Designing an antibody Fv against a P-II family nitrogen regulator

The target is a P-II family nitrogen regulator from Eubacteriales: MKDTKYELLIVIANQGYSGLIMDAARSENAGGGTVIHAKGTGMERAEQFLGVSLAAEKEMVLIVIKREDKNRIMRAIMDQAGTASKARSVILSLPVTSTAGLRLLEDEEPEAGIEE

The starting heavy chain (HC) and light chain (LC), each numbered sequentially, are: VH: QVQLTESGPGLVAPSQSLSITCTVSGFSLSSSLVHWVRQPPGKGLEWLVVIWNIGDTDYNSALKSRLSISKDNSKSQVFLKMNSLQTDDTAMYYCARLNYKGYWGQGTTLTVSS VL: DIELTQSPATLSVTPGDSVSLSCRASQSISDSLHWYQQKSHESPRLLIKYASELVSGIPSRFSGSGSGTDFTLSINSVETEDFGMYFCQQRPQYPYTFGGGTKLEIK

Predicted structure:
């Protein structure tokens, strides 16, 4: 199994906040990211109580980062745009096992893709 | 480089309004938060308000009825207004980026006096 | 609102001494406690974020510890440039709040 020095951050936030998320990430050496428009389908207690389903507009920001920077970048994002904020960001991190076509500031790893 | 600079009236009479401007450089207001914090002479710091990248706001609840904040992203300016000033509103007023990285302006002094 | 109580109010020391400053939160804030230094006629300067993370460019004689409600800023071998006010702050939970400060002064 090949283990790269990269992690994928998946940030899910309310629509409009991807610029705030990327500003925080770049402050800790993140490169660029990809924004995917999304719709939340989870149930909130208010929606369930009112008997209606409200589609929540979300953005998913995909950021490939160096593993050594992960904790600083996640903390920067959560400080600026975390769950107690208006952005209500949630972050998942996954190890990147290989890359192809990915361009970062330092070495390129040719075995992973980032989709829009 | 990130910079924030406050400008305001200096001296204001009681019951009048404060209007101060924060001019920023080195970052975009469309992707950043800006906070206002005040410090009465010889005393501690009091957080007042934040304006979010998309224009939403959170206020210190004790002062919310007297505060308003707005911005012009294209001019890189944030505007703070406080009504019904009293002498205990005398303080240094700072604009700042507080989230994660701490960037503060130099502050502008407001004196509320007859 | 989360109240932060700093102690002592004033700490008088000789350069070379090591000191600890206390900040106590009115409820658990995990590690969301940050420390600022403010010298006379200057804006606050961030020293420590998230209880123990030293900010880039801050001398290593500064360190922070604690979690939950009890937090400590430590200065190992105080230098003359360290005298001034020290404030703790809790964030990112709104409203942001600051402690009342500890004055570090020369004995």
């Amino acid at each position: 199994m090949k283990d790269t020095k990269y992690e994928l951050l998946i940030v899910i936030a309310n629509q409009g906040y991807s610029g705030l998320i990327m500003d925080a990430a770049r402050s800790e050496n993140a490169g660029g990211g990809t924004v995917i428009h999304a719709k939340g389908t989870g149930m909130e207690r208010a929606e369930q109580f009112l008997g209606v389903s409200l589609a929540a507009e979300k953005e998913m920001v995909l950021i490939v980062i160096k593993r050594e920077d992960k904790n600083r970048i996640m903390r920067a994002i959560m400080d600026q745009a975390g769950t107690a904020s208006k952005a209500r960001s949630v972050i998942l991190s996954l190890p990147v096992t290989s890359t192809a076509g990915l361009r970062l500031l330092e070495d390129e790893e040719p075995e992973a893709g980032i989709e829009e | 480089q990130v910079q924030l600079t406050e400008s305001g009236p200096g001296l204001v009479a009681p019951s009048q309004s404060l209007s101060i401007t924060c001019t920023v450089s080195g970052f975009s207001l469309s992707s950043s938060l800006v906070h206002w914090v005040r410090q009465p002479p010889g005393k501690g710091l009091e957080w007042l308000v934040v304006i979010w990248n998309i224009g939403d706001t959170d206020y210190n609840s004790a002062l919310k009825s007297r505060l308003s904040i707005s911005k012009d992203n294209s001019k890189s300016q944030v505007f703070l207004k406080m009504n019904s000033l009293q002498t205990d509103d005398t303080a240094m007023y700072y604009c700042a980026r507080l989230n994660y990285k701490g960037y503060w302006g130099q502050g502008t002094t407001l004196t509320v006096s007859s | 609102d989360i109240e932060l109580t700093q102690s002592p109010a004033t700490l008088s020391v000789t350069p070379g001494d090591s000191v600890s400053l206390s900040c106590r939160a009115s409820q658990s804030i995990s590690d969301s406690l940050h420390w600022y230094q403010q010298k006379s006629h200057e804006s606050p300067r961030l020293l420590i974020k998230y209880a123990s993370e030293l900010v880039s460019g801050i001398p290593s004689r500064f360190s922070g510890s604690g979690s939950g409600t009890d937090f400590t800023l430590s200065i190992n071998s105080v230098e003359t440039e360290d005298f001034g006010m020290y404030f703790c702050q809790q964030r990112p939970q709104y409203p942001y709040t600051f402690g009342g400060g500890t004055k570090l002064e020369i004995k």

All structures and binding effects described here are predicted by computation rather than measured in a laboratory.

The first trial makes the mutation HC Tyr100→Arg in CDR-H3, where the tyrosine rests against the target's Glu28, Arg75, Ala76 and Asp79. The variant is predicted to bind more weakly and is dropped. Arginine forms a salt bridge with target Asp23 and touches Ser27, but it abandons the tyrosine's contacts, and the new charge pair apparently does not repay that loss.

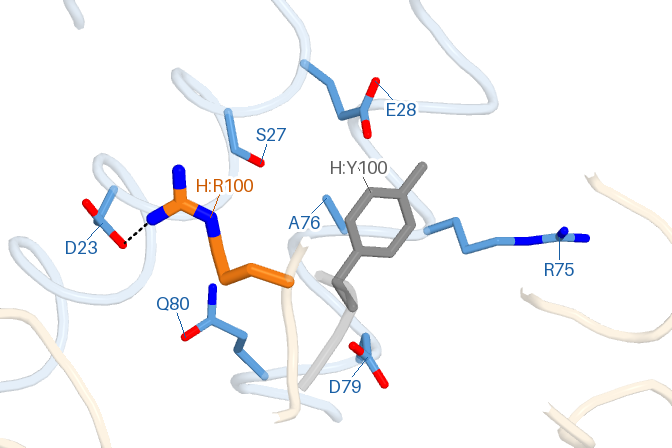
HC Tyr100→Arg near target Asp23, Ser27, Glu28 and Arg75, with the old side chain gray, the new one orange and target residues blue. These views use one predicted model apiece and draw its polar contacts as dashes; some don't hold up in repeat predictions, and the text doesn't count them.

Trial 2 tests LC Tyr50→Lys in CDR-L2. This tyrosine lies against target Arg75 and Asp79 and hydrogen-bonds to the latter. Predicted affinity is lower, so the starting design remains the current lead. Lysine pairs with Asp79 but also brings a positive charge close to Arg75. Where opposite charges sit side by side on a target, attracting one can mean repelling the other, which is the likely problem here.

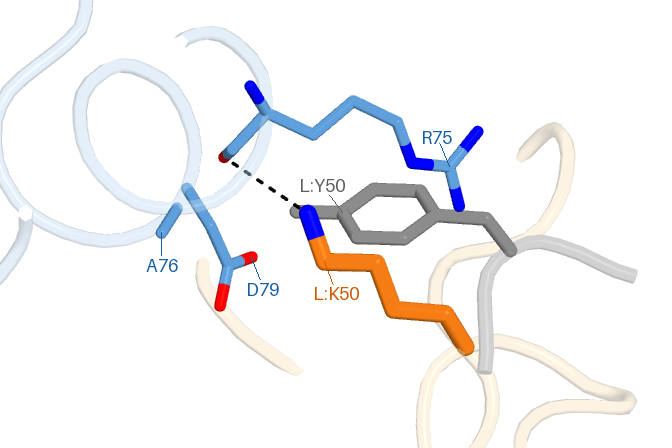
LC Tyr50→Lys beside target Arg75, Ala76 and Asp79.

Trial 3, HC Tyr100→Ser, again replaces the ring that covers target Glu28, Arg75, Ala76 and Asp79. The predicted effect is positive, and this variant becomes the current lead. Serine hydrogen-bonds to Glu28, while the backbone of HC Leu98 gains a hydrogen bond to target Gln80. A short polar side chain may let the loop settle against the target in a way that neither tyrosine nor arginine allows.

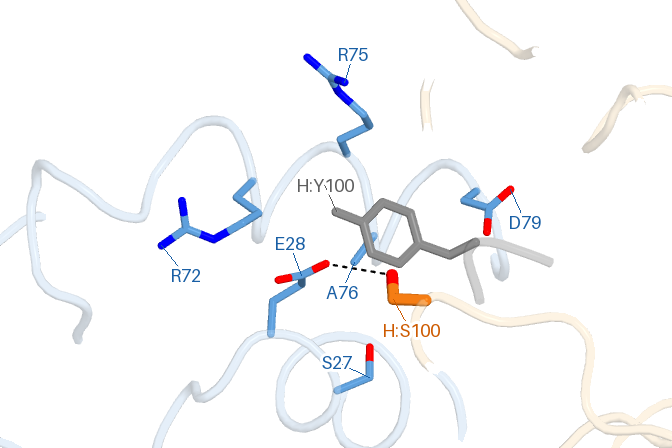
HC Tyr100→Ser with target Ser27, Glu28, Arg75 and Asp79.

Trial 4 combines HC Ile54→Phe in CDR-H2 with LC Pro92→Tyr in CDR-L3. The isoleucine contacts target Gly16 and Tyr17, and the proline contacts target Asp79. The pair ranks far lower and is discarded. No reliable binding arrangement emerges, so there are no new contacts to interpret. Either ring might crowd the interface, and losing proline might loosen its loop, but the two effects cannot be separated.

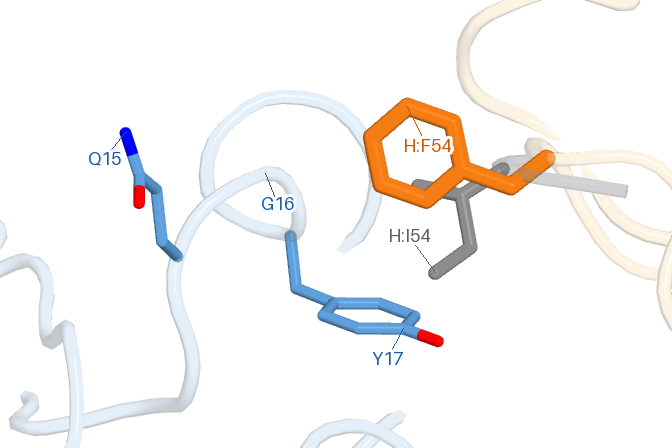
HC Ile54→Phe near target Gln15, Gly16 and Tyr17.

In trial 5, LC Tyr96→Arg changes a CDR-L3 residue that has no consistent contact with the target. Predicted affinity is essentially unchanged, and the current lead stays. Arginine forms a salt bridge with target Asp79 and a hydrogen bond to its backbone. LC Tyr50 also gains a bond to the backbone of target Arg75, while LC Pro92 loses touch with Asp79. Since LC Arg91 already pairs with that aspartate, another positive charge may add little by itself.

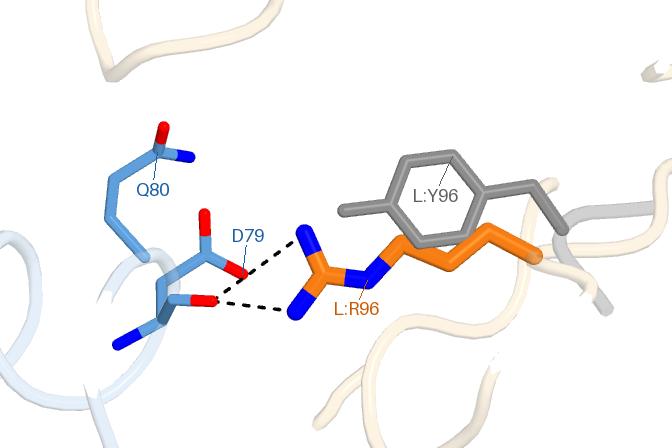
LC Tyr96→Arg beside target Asp79 and Gln80.

Trial 6 makes HC Asn53→Ala in CDR-H2. The asparagine hydrogen-bonds to the backbone of target Gly16 and nestles against Tyr17 and Leu20. This variant is predicted to bind much more weakly and is set aside. The model cannot place it on the target with confidence. Alanine has no side-chain group for hydrogen bonding, which suggests that the asparagine helps anchor this loop.

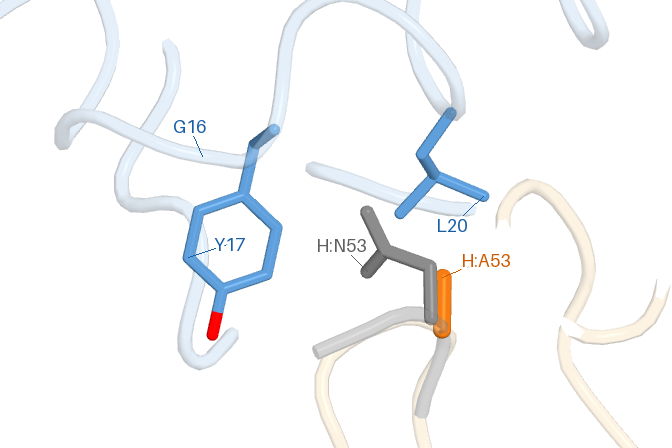
HC Asn53→Ala near target Gly16, Tyr17 and Leu20.

Trial 7 pairs HC Asp56→Pro in CDR-H2 with LC Tyr50→Asp. The aspartate lies against target Lys86, and the tyrosine contacts target Arg75 and hydrogen-bonds to Asp79. The predicted effect is strongly negative, so neither mutation is kept. The position of the bound antibody becomes uncertain. Proline could distort its loop, and the new aspartate could repel target Asp79, but this trial cannot apportion the blame.

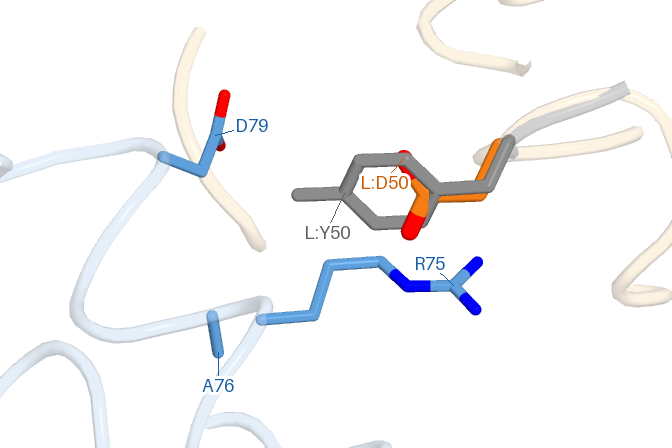
LC Tyr50→Asp, laid onto the earlier design's pose, with target Arg75, Ala76 and Asp79.

Trial 8 introduces LC Arg91→His in CDR-L3, where the arginine forms a salt bridge with target Asp79. Predicted affinity is much lower, and the arginine stays. Histidine still touches Asp79, but it is shorter and mostly uncharged at neutral pH, and the salt bridge disappears. HC Ser100 also shifts, gaining a hydrogen bond to target Ser27 and losing its packing against Glu28. The missing charge pair is the most likely cause of the drop.

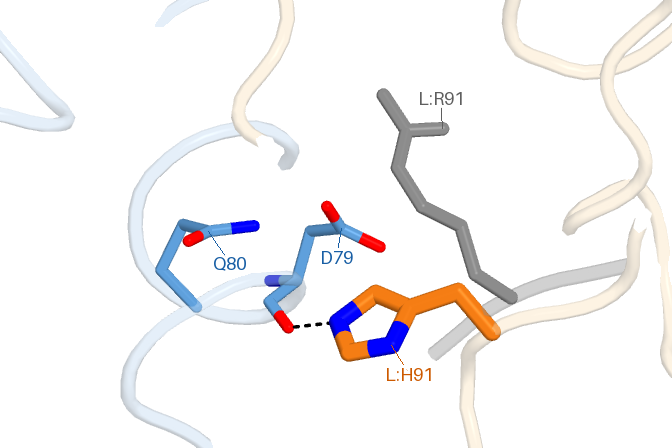
LC Arg91→His beside target Asp79 and Gln80.

Trial 9, HC Asn53→Phe, puts an aromatic ring in place of the amide that bonds to the target's Gly16 backbone and touches Tyr17 and Leu20. The variant ranks far lower and is not kept. As with alanine, no trustworthy complex is obtained. A small and a large nonpolar replacement fare alike, so the position probably depends on asparagine's particular shape and hydrogen bonding.

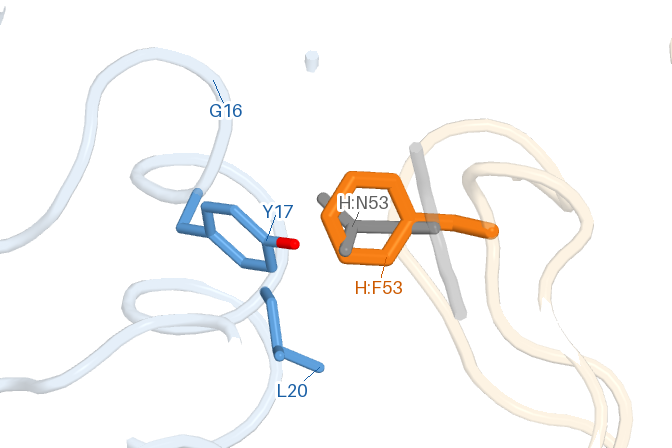
HC Asn53→Phe near target Gly16, Tyr17 and Leu20.

Trial 10 tests HC Ser31→Val in CDR-H1, where serine touches target Gly19. The predicted effect is neutral, leaving the current lead in place. Valine keeps that contact and reaches target Asp23, and LC Tyr50 gains a hydrogen bond to the backbone of target Arg75. A nonpolar group probably earns little by touching a charged aspartate, although the position appears to tolerate it.

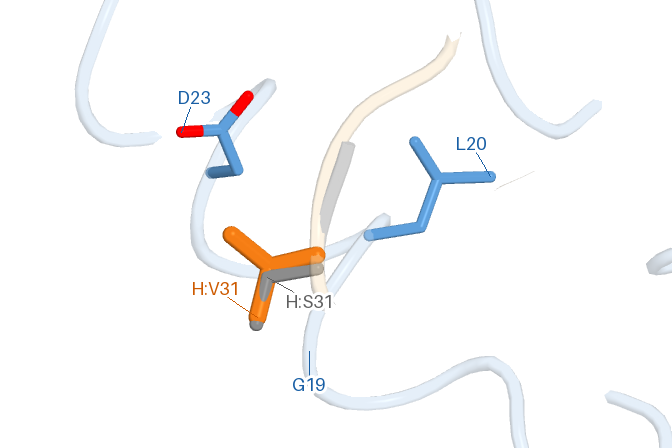
HC Ser31→Val with target Gly19, Leu20 and Asp23.

Trial 11 joins HC Ser32→Ala in CDR-H1 with HC Asp56→Tyr. The serine hydrogen-bonds to target Asp23, and the aspartate sits against target Lys86. Together they are predicted to bind far more weakly, and both are dropped. The modelled placement is too uncertain to show new contacts. Losing the serine hydroxyl could matter, as could swapping an acid for a bulky ring beside a lysine.

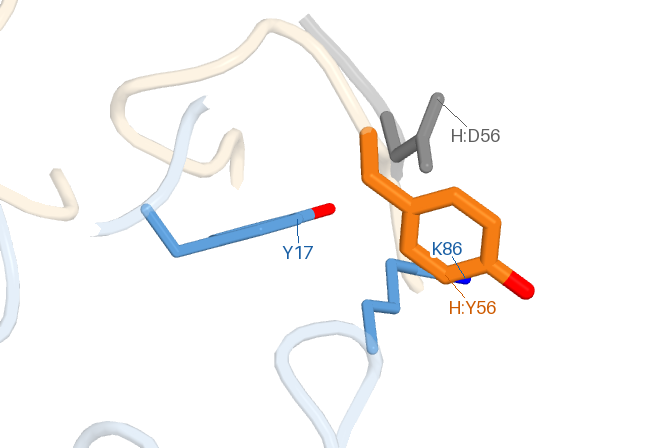
HC Asp56→Tyr, laid onto the earlier design's pose, with target Tyr17 and Lys86.

Trial 12 makes LC Tyr50→His together with LC Tyr96→Arg. The first tyrosine lies on target Arg75 and Asp79, hydrogen-bonding to the aspartate, while the second has no stable target contact. This design is predicted to bind more tightly and becomes the current lead, carrying both mutations alongside HC Ser100. Histidine still rests on Arg75 and Asp79, though without the hydrogen bond, and arginine engages Asp79 through a salt bridge and a bond to its backbone. Elsewhere, HC Trp52 loses contact with target Tyr17 and Lys86, and HC Asn53 with Tyr17.

Because LC Tyr96→Arg alone made little difference, the histidine seems to matter, but it is not tested alone and the gain may need both. Its compact, largely neutral ring may suit the mixed charges here while leaving Asp79 more available to the arginine.

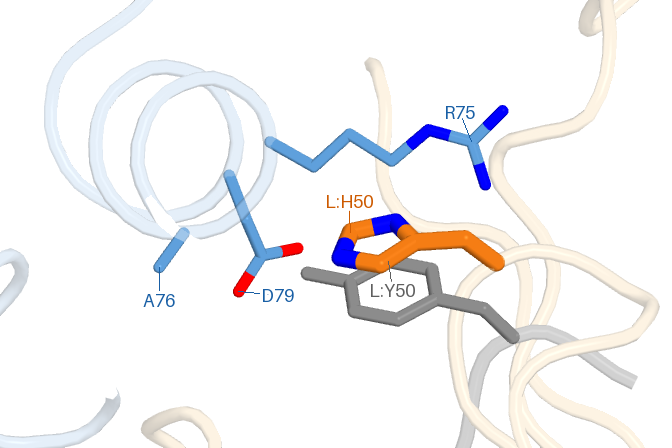
LC Tyr50→His beside target Arg75, Ala76 and Asp79.

Trial 13 combines HC Ser32→Ala with HC Ser100→Lys. In the current lead, the first serine hydrogen-bonds to target Asp23 and the second to target Ser27 and Glu28. Predicted affinity is far lower, so both serines stay. Alanine only grazes Leu20 and Asp23, and lysine bonds to the Ser27 backbone but leaves Glu28. LC Arg96 loses its salt bridge with target Asp79, and LC His50 its contact there. HC Trp52 regains target Tyr17 and Lys86, and HC Asp58 pairs with Lys86, apparently without making up for the losses. The result echoes the earlier arginine at HC position 100 and the earlier pair containing HC Ala32, so either mutation could contribute.

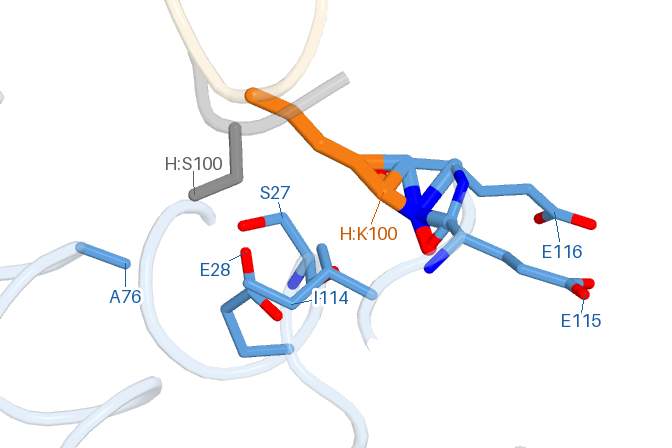
HC Ser100→Lys with target Ser27, Glu28, Ala76 and the C-terminal Ile114, Glu115 and Glu116.

Trial 14 makes HC Leu33→Ala in CDR-H1, where leucine sits against target Leu20. The variant ranks lower and is not carried forward. Alanine scarcely reaches Leu20. Although HC Ser31 gains a backbone hydrogen bond with that residue and HC Trp52 recovers target Tyr17 and Lys86, the hydrophobic contact between the leucines seems to be worth more.

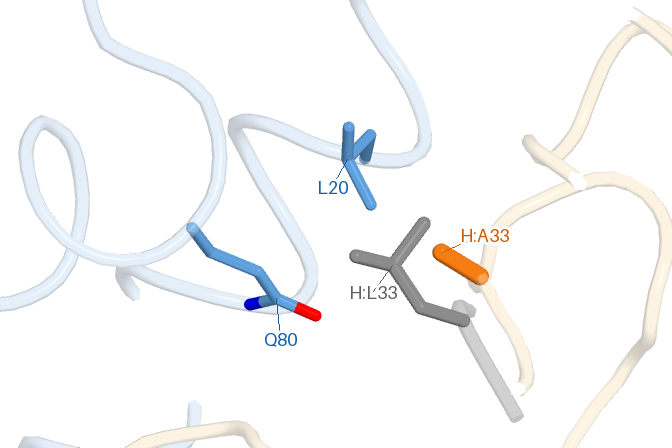
HC Leu33→Ala near target Leu20 and Gln80.

Trial 15 tests HC Trp52→Tyr in CDR-H2, where the tryptophan now contacts target Leu20 and Ser85. Predicted affinity is higher, and the variant becomes the current lead. Tyrosine gives up Leu20 but lies against Tyr17, Ser85 and Lys86 and hydrogen-bonds to the Lys86 backbone. HC Asp58 also forms a salt bridge with Lys86, and HC Leu33 reaches target Gln80. The smaller ring probably fits these target loops better, keeping an aromatic surface while adding a polar anchor.

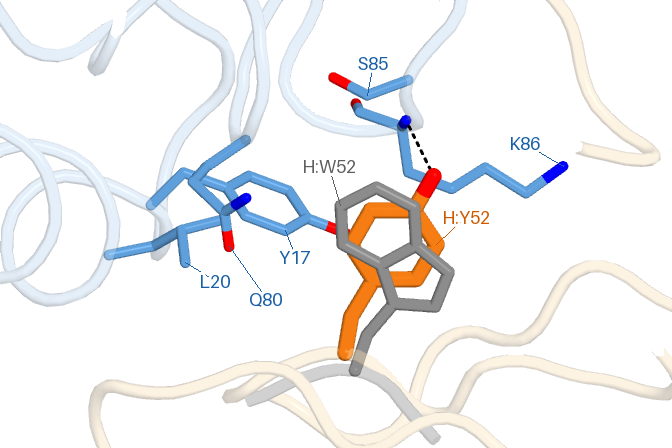
HC Trp52→Tyr with target Tyr17, Leu20, Gln80, Ser85 and Lys86.

The best design overall carries HC Trp52→Tyr, HC Tyr100→Ser, LC Tyr50→His and LC Tyr96→Arg. It has a confidently modelled interface and is predicted to bind much more tightly than the starting design.

Its sequences are: VH: QVQLTESGPGLVAPSQSLSITCTVSGFSLSSSLVHWVRQPPGKGLEWLVVIYNIGDTDYNSALKSRLSISKDNSKSQVFLKMNSLQTDDTAMYYCARLNSKGYWGQGTTLTVSS VL: DIELTQSPATLSVTPGDSVSLSCRASQSISDSLHWYQQKSHESPRLLIKHASELVSGIPSRFSGSGSGTDFTLSINSVETEDFGMYFCQQRPQYPRTFGGGTKLEIK

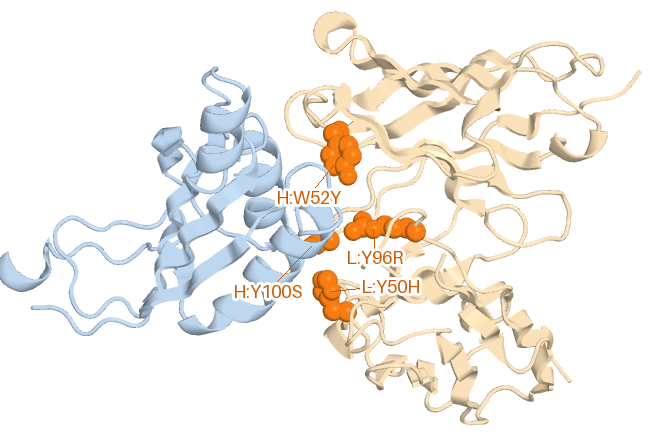
The final complex, with the target pale blue, the binder pale orange and side chains that differ from the start shown as orange spheres.

Against this target, the predictions favor a light chain that matches the charges on the helix bearing Arg75 and Asp79. Target Asp79 calls for arginine at LC 91, supported by LC Arg96 in combination with a compact ring, histidine, at LC 50. LC Asp31 and Glu53 pair with target Arg75, and LC Lys49 with target Glu28, as HC Arg97 does with target Asp23, though these residues are never varied.

On the heavy chain, the predictions favor serine at 100 for target Ser27 and Glu28, asparagine at 53 for the Gly16 backbone, leucine at 33 for Leu20, and tyrosine at 52 for Tyr17, Ser85 and Lys86. HC Ser32, Ile54 and Asp56 and LC Pro92 are sensible to keep, although they are changed only in pairs, while HC 31 accepts serine or valine. The predictions argue against long positive side chains at HC 100, lysine at LC 50, histidine at LC 91, nonpolar replacements at HC 53 and alanine at HC 33. A new salt bridge is not enough on this surface, and its value appears to depend on the neighboring charges and the contacts it displaces.